The target was the LtfC/p132/Gp6 beta-sandwich domain-containing protein from Nocardia.

Target sequence: MSDDIGNGPRYRAIILSAAAGFVHHIKPRTTPFPEGLEARIELWDSTLTTLLDTWDATSISTGLVAWGIVPATTNTIPENSRYRMYLTYPTAPALPYLWAHGQVVRQQ

Starting minibinder sequence: HERLIFREVIRGKTFKIFQLSKKDIVLRIFDGDEFIMEAKAKFSQKEAIIATLPTLAKYLDIEIN

Here is the predicted structure of the unmutated complex.
């Protein structure tokens, strides 16, 4: 019972706009991101069967992980697609940690 | 059915490894009761992953100096 809150990766929609593509950032909650961190978003079909695309973070710093993905790329991703956001910390071995996941919602 | 096979607290972070199947495990990381993130891996990697946890915990340390 005590572990029900926060028991799994963040479930959140990401919002796509045809005009701006995808512009988003995340910040660390308590500790700065380490040098050597990698970050990517996987885009999947609605049933998590087919990988549609992978978006590497366009900027990574100790205080920010950011994506700036152009409309030509994001417009290929249908409404109700699914995404999985991974952070890979610089350890040996390095594992892709699932940070957030959810649905893709299009506003235009 | 997941089975807990490893639990350790390092630098205030709780690391749990669950066996998902004969060959597959998942590492789940918490700050107190709050889930932070998880990663799937192969059971054959279990020992190597455990060896990384002090370094990973340091990266996730909540004290900024």
């Amino acid at each position: 019972m005590s572990d029900d809150i926060g028991n799994g990766p963040r479930y959140r929609a990401i919002i796509l706009s045809a005009a701006a593509g995808f512009v988003h950032h995340i910040k660390p909650r308590t500790t700065p991101f380490p040098e050597g961190l990698e970050a990517r978003i996987e885009l999947w079909d609605s049933t998590l069967t087919t990988l549609l695309d992978t978006w590497d973070a366009t900027s990574i710093s100790t205080g920010l992980v950011a994506w700036g993905i152009v409309p030509a790329t994001t417009n290929t991703i249908p409404e109700n697609s699914r995404y999985r956001m991974y952070l890979t910390y610089p350890t040996a071995p390095a594992l892709p940690y699932l940070w957030a996941h959810g649905q893709v919602v299009r506003q235009q | 059915h997941e089975r807990l096979i490893f639990r350790e607290v390092i630098r205030g972070k709780t690391f749990k490894i669950f066996q998902l199947s004969k060959k597959d495990i998942v590492l789940r990381i918490f700050d107190g009761d709050e889930f932070i993130m998880e990663a799937k891996a192969k059971f054959s990697q279990k020992e190597a992953i455990i060896a990384t946890l002090p370094t990973l915990a340091k990266y996730l340390d909540i004290e900024i100096n």

All structures and binding effects described here came from computation, not from experiment.

## Mutant 1: T52P

T52P was predicted to strengthen binding, and the mutant became the parent. In the binder's helix, proline rested against target Thr91, as threonine had. Binder Tyr59 exchanged its packing on target Pro90 for Thr31 and gained a backbone hydrogen bond to Tyr89. Binder Asp61 reached target Arg29, while binder Ala48 left target Pro93. Proline may have helped by subtly reshaping the helix.

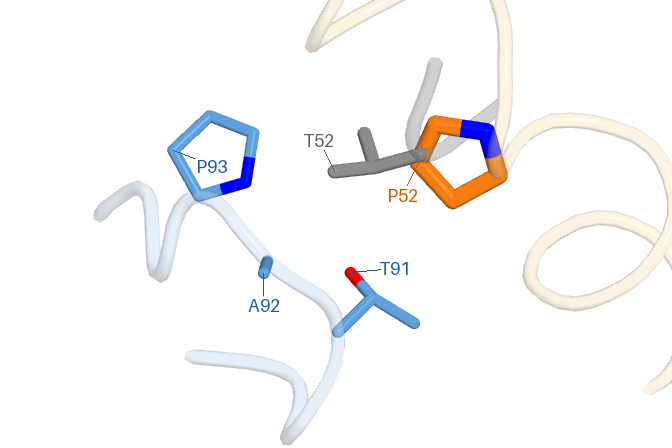
T52P beside target Thr91, Ala92 and Pro93, with the old side chain in gray, the new one in orange and target residues in blue. Only one of the repeated predictions is pictured each time, with dashes for its possible hydrogen bonds; the text goes by what most predictions agree on, which may be fewer bonds.

## Mutant 2: F35H and F43K

Together, F35H and F43K were predicted to boost binding, and both were carried forward. On the binder's fourth strand, histidine covered target Gly8 and Pro9 like the less polar phenylalanine. Helix position 43 had no stable target contact before or after. Binder Met37 and Glu38 gained packing on target Leu87 and Leu98, respectively. Neither substitution could be credited individually.

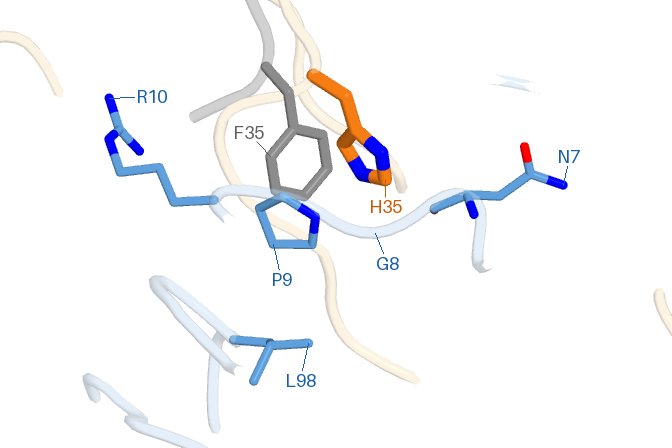
F35H near target Gly8, Pro9 and Leu98.

## Mutant 3: E63H

E63H was predicted to weaken binding sharply, so the parent was retained. Glu63, on the binder's fifth strand, had paired its backbone with target Lys27 and lain against Lys27 and Arg29. Histidine instead made a backbone hydrogen bond to target Thr30 in a shifted pose, and the binder lost contacts with target Leu87, Pro93 and Leu95. The penalty may have reflected this displacement more than the side chain itself.

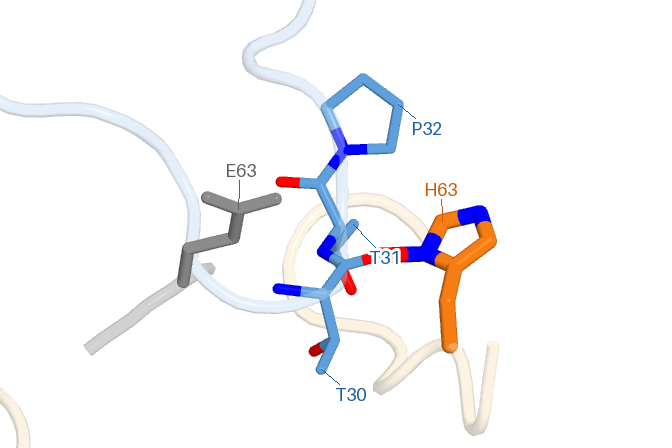
E63H near target Thr30, Thr31 and Pro32, with the old binder laid onto the new pose.

## Mutant 4: M37A

Predicted binding strengthened with M37A, which joined the parent. On the binder's fourth strand, methionine had reached target Leu87, Tyr89, Tyr97 and Trp99, whereas alanine touched only Trp99. However, binder Ile36 and Leu60 now also met Trp99, and binder Tyr59 gained target Pro32, although some contacts with Tyr89 and Pro93 were lost. The smaller side chain probably let its neighbors settle around the tryptophan.

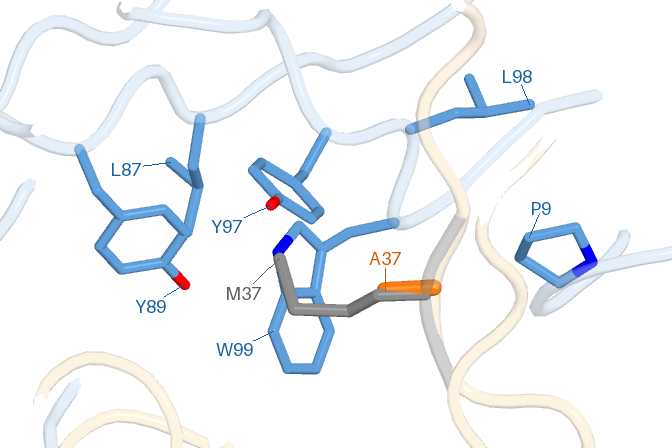
M37A among target Leu87, Tyr89, Tyr97 and Trp99.

## Mutant 5: Y59Q and D61N

Combining Y59Q with D61N greatly diminished predicted binding, and neither was kept. The ring of binder Tyr59 had spanned target Thr31 to Pro34 and Tyr89. Glutamine retained only Pro34 and Tyr89, adding a backbone hydrogen bond to the latter. In the following binder loop, Asn61 preserved the backbone pairing with target Arg29 but lost the salt bridge and packing. Either the missing ring or the missing charge could have been responsible.

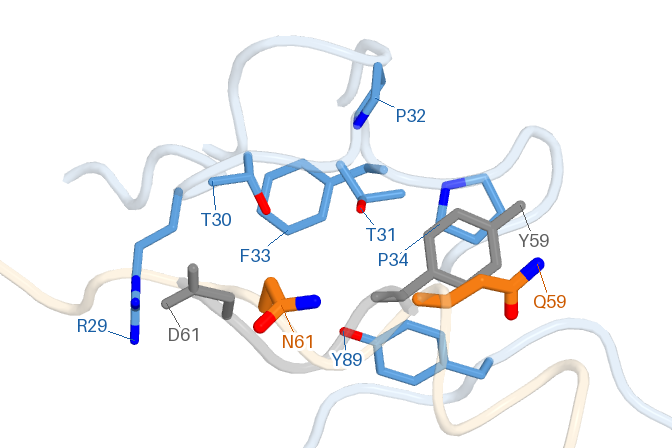
Y59Q and D61N beside target Arg29, Thr31 to Pro34 and Tyr89.

## Mutant 6: L60Y

L60Y was predicted to weaken binding and was discarded. In the binder's loop, leucine had touched target Trp99, and tyrosine added packing on Tyr89 and Tyr97 and a hydrogen bond to Tyr97. Meanwhile, binder Leu56 lost target Tyr97, and binder Ile64 lost its backbone hydrogen bond to target Arg10. The larger ring may have made its contacts at its neighbors' expense.

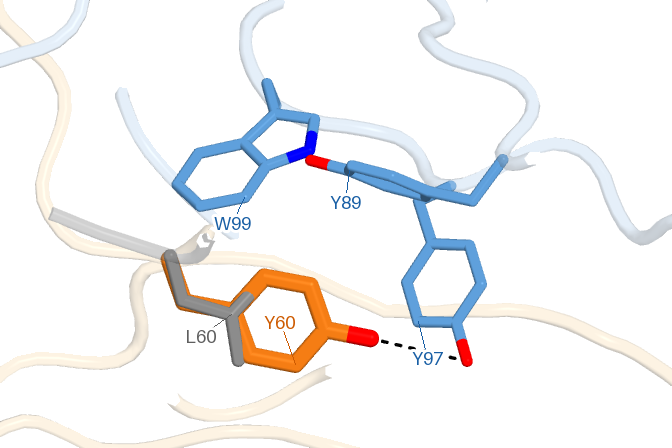
L60Y with target Tyr89, Tyr97 and Trp99.

## Mutant 7: I62E

With I62E, predicted binding weakened severely, and the parent stood. Ile62, on the binder's fifth strand, had nestled against target Phe33 and Trp99 and made a backbone hydrogen bond to Arg29. Glutamate abandoned these for target Thr31 as the pose shifted, presumably because a charge was costly to bury between aromatic rings.

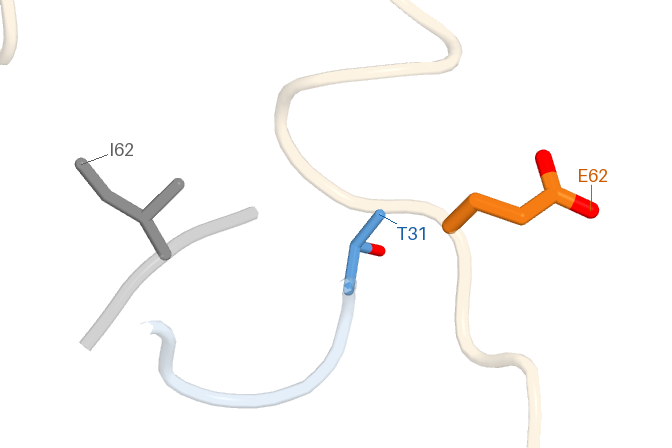
I62E near target Thr31, with the old binder laid onto the new pose.

## Mutant 8: I62L

I62L left predicted binding essentially unchanged and was not adopted. Leucine maintained the packing on target Phe33 and Trp99 and added Ile26, but lacked the backbone hydrogen bond to Arg29. Hydrophobic bulk appeared to matter more here than exact branching.

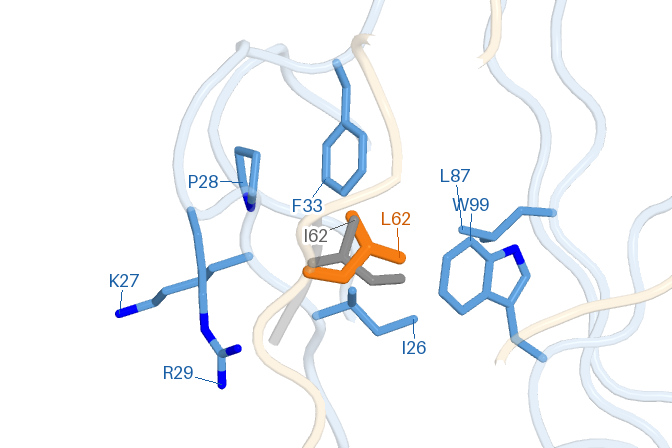
I62L among target Ile26, Arg29, Phe33 and Trp99.

## Mutant 9: I62N

I62N was predicted to diminish binding greatly and was dropped. The binder shifted, and asparagine touched only target Pro28, giving up Phe33, Trp99 and Arg29. Because asparagine is neutral and close to leucine in size, polarity alone seemed enough to disrupt this site.

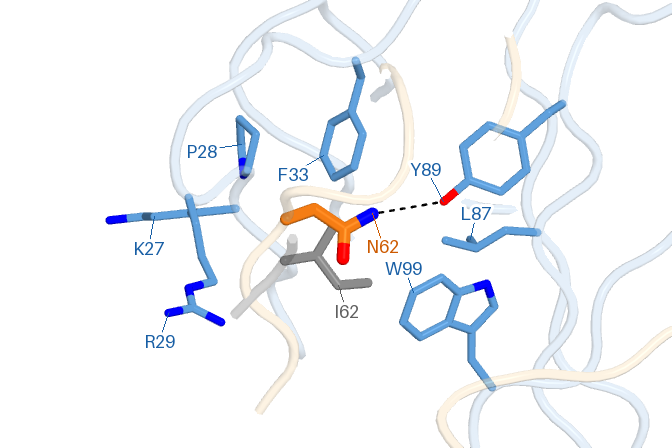
I62N near target Pro28, Arg29, Phe33 and Trp99.

## Mutant 10: L60E and D61E

The pair L60E and D61E drastically weakened predicted binding and was not retained. In the parent's loop, Leu60 had lain on target Trp99 and Asp61 had formed a salt bridge with target Arg29. The mutant could not be placed reliably, so its contacts were unknown. A charge beside the tryptophan was a plausible but unisolated cause.

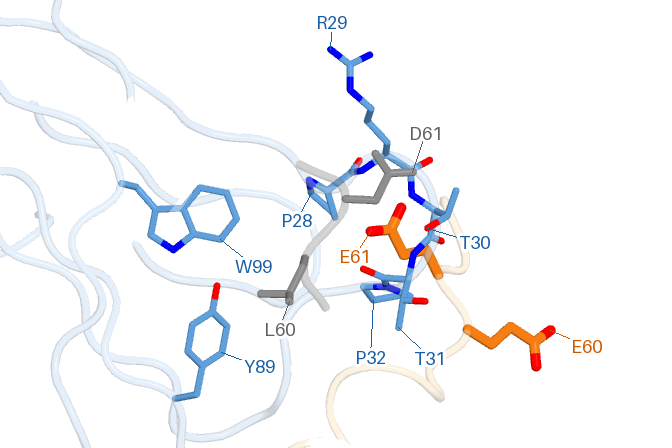
L60E and D61E near target Arg29 and Trp99, with the mutant laid onto the parent's pose.

## Mutant 11: E63H

Introduced into the parent that now carried Ala37, E63H had little effect on predicted binding and was not kept. Histidine preserved glutamate's backbone pairing with target Lys27 and packing on Arg29, and added a hydrogen bond to Arg29. The contrast with mutant 3 suggested that tolerance here depended on the rest of the interface.

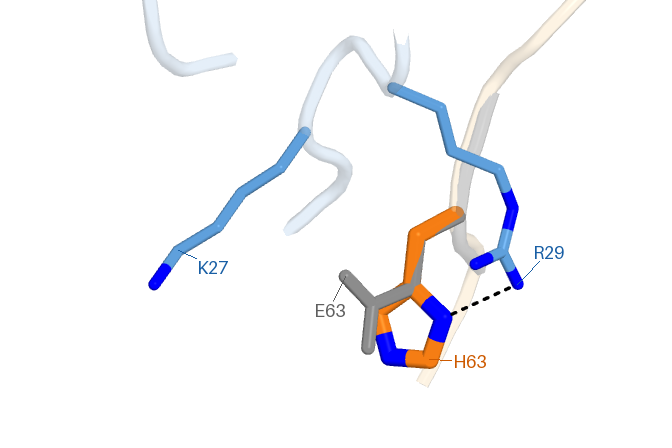
E63H beside target Lys27 and Arg29.

## Mutant 12: E2N

E2N was predicted neither to boost nor to diminish binding, and the parent remained. Near the binder's N-terminus, glutamate had lacked a lasting target contact, whereas asparagine hydrogen-bonded to target Asp4. Such a peripheral bond probably offered little advantage over bonding to water.

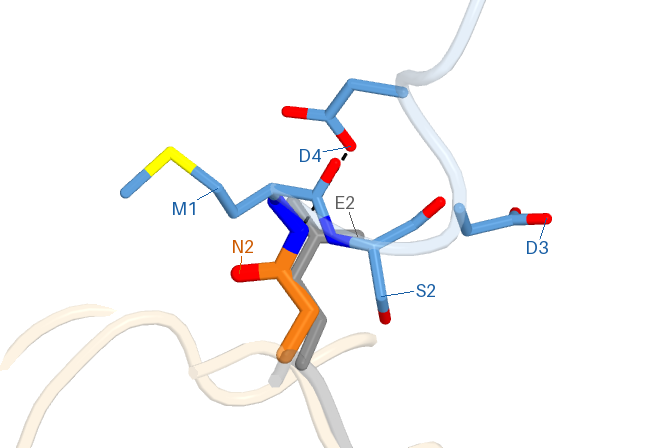
E2N near target Met1 to Asp4.

## Mutant 13: E63Q

Predicted binding held steady with E63Q, which was not carried forward. Like glutamate, glutamine paired its backbone with target Lys27 and leaned on Arg29. In this parent, the negative charge appeared dispensable.

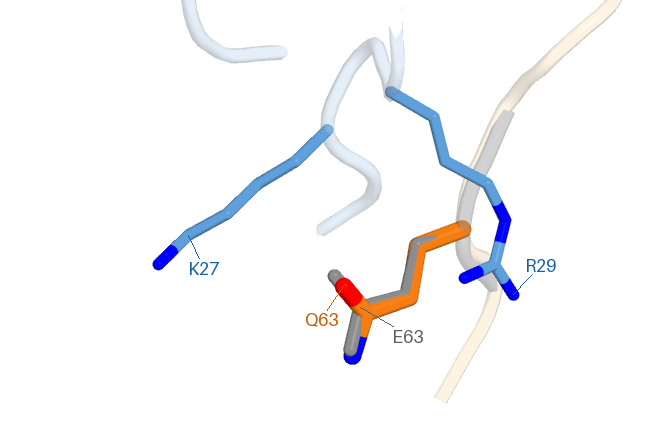
E63Q beside target Lys27 and Arg29.

## Mutant 14: A48M

A48M made no appreciable difference to predicted binding and was set aside. In the parent's helix, alanine sat against target Pro93, while methionine only grazed Ala92 and Pro93. The longer chain seemingly found no pocket to fill.

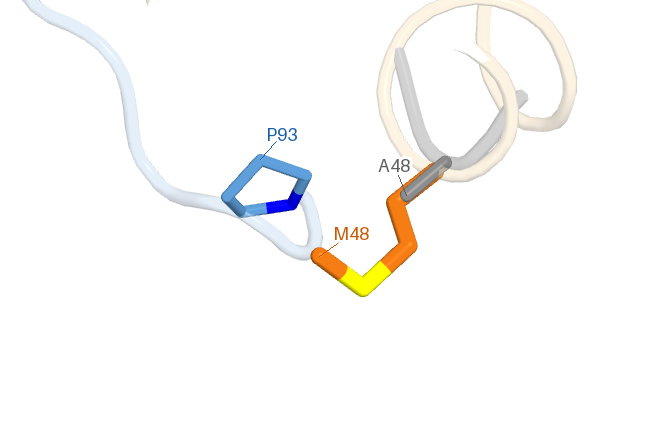
A48M next to target Pro93.

## Mutant 15: L56M

Binding was predicted to stay much the same with L56M, so leucine remained. Both side chains extended from the binder's helix onto target Tyr89 and Tyr97, suggesting that either medium-sized hydrophobic residue suited these rings. A few added contacts elsewhere brought no evident benefit.

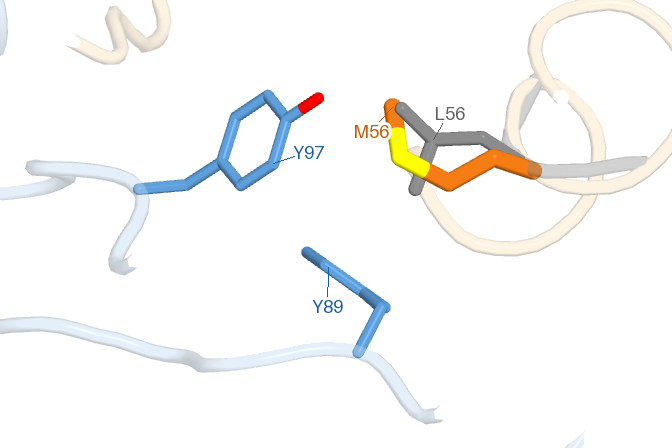
L56M against target Tyr89 and Tyr97.

## Mutant 16: N65I

N65I was neutral for predicted binding and was not adopted. The binder's terminal asparagine had hydrogen-bonded to target His25, whereas isoleucine made backbone hydrogen bonds with His24 and His25. These may have compensated for the loss of the polar side chain.

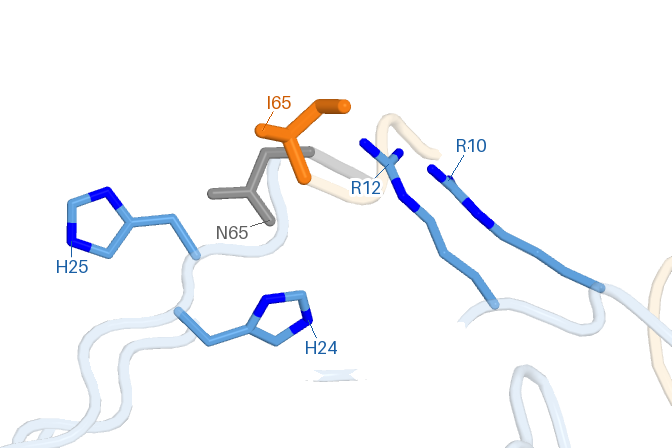
N65I near target His24 and His25.

## Mutant 17: R28M and I36N

R28M with I36N was predicted to weaken binding profoundly, and both were discarded. Arg28, on the binder's third strand, had made no persistent target contact, while Ile36, on the fourth, had rested on target Trp99. No dependable pose emerged for the mutant. Polarity beside Trp99 may have been the cause, but an effect of R28M on the binder's fold could not be excluded.

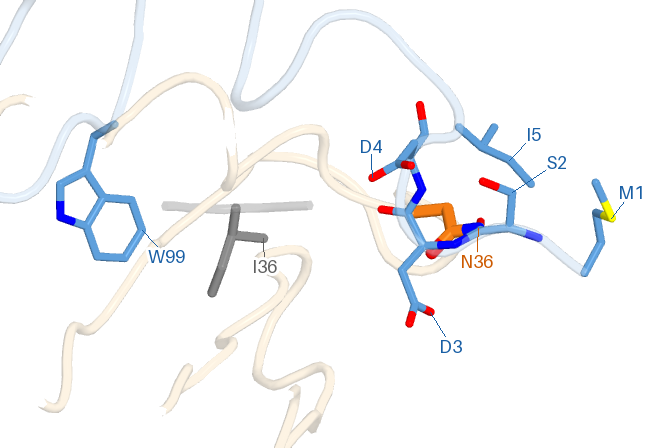
I36N near target Trp99 and Met1 to Ile5, with the mutant laid onto the parent's pose.

## Mutant 18: K58R and D61M

K58R and D61M jointly diminished predicted binding, leaving the parent in place. Late in the binder's helix, arginine retained lysine's backbone hydrogen bond to target Thr31. Binder Met61 kept the backbone pairing and packing with target Arg29 but could not form the salt bridge. That loss was the likelier explanation, although it was not tested alone.

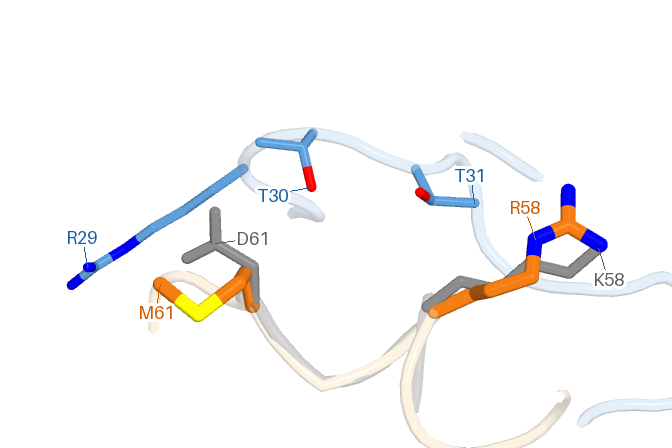
K58R and D61M beside target Arg29, Thr30 and Thr31.

## Final design

The best design was mutant 4, which carried F35H, M37A, F43K and T52P. It was predicted to bind far more strongly than the starting minibinder, with a confidently modelled interface.

Final sequence: HERLIFREVIRGKTFKIFQLSKKDIVLRIFDGDEHIAEAKAKKSQKEAIIAPLPTLAKYLDIEIN

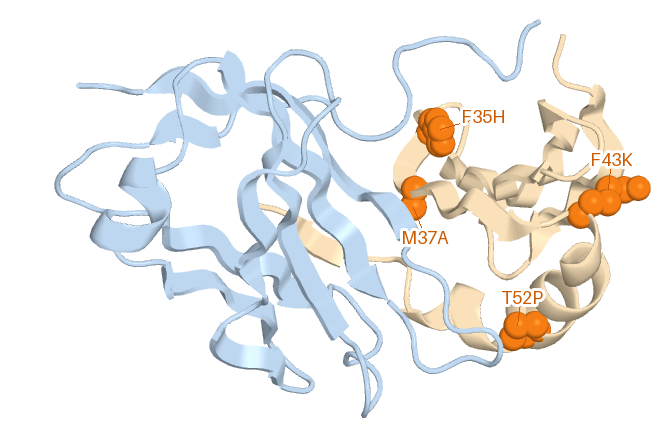
The final complex, with the target in pale blue, the binder in pale orange and the side chains that differ from the start as orange spheres.

The predictions favored a hydrophobic cluster around target Trp99, made from binder Ile36, Leu60, Ile62 and Ile64, with a small alanine at position 37. Position 62 called for an aliphatic residue, isoleucine or leucine, that also reached target Phe33. Binder Leu27, Ile29 and Leu56 covered target Tyr97, with methionine tolerated at 56, and proline was preferred to threonine at helix position 52. Backbone pairing joined binder Glu38, Asp61 and Glu63 to target Leu98, Arg29 and Lys27, respectively. Paired substitutions suggested keeping the ring of binder Tyr59 against target Thr31 to Pro34, and the salt bridge from binder Asp61 to target Arg29.

The predictions disfavored polar or charged residues at binder position 62 and, less certainly, at 36 and 60, as well as a bulky tyrosine at 60. The substitutions tried at binder positions 2, 48, 63 and 65 were tolerated in the final parent but offered no predicted gain.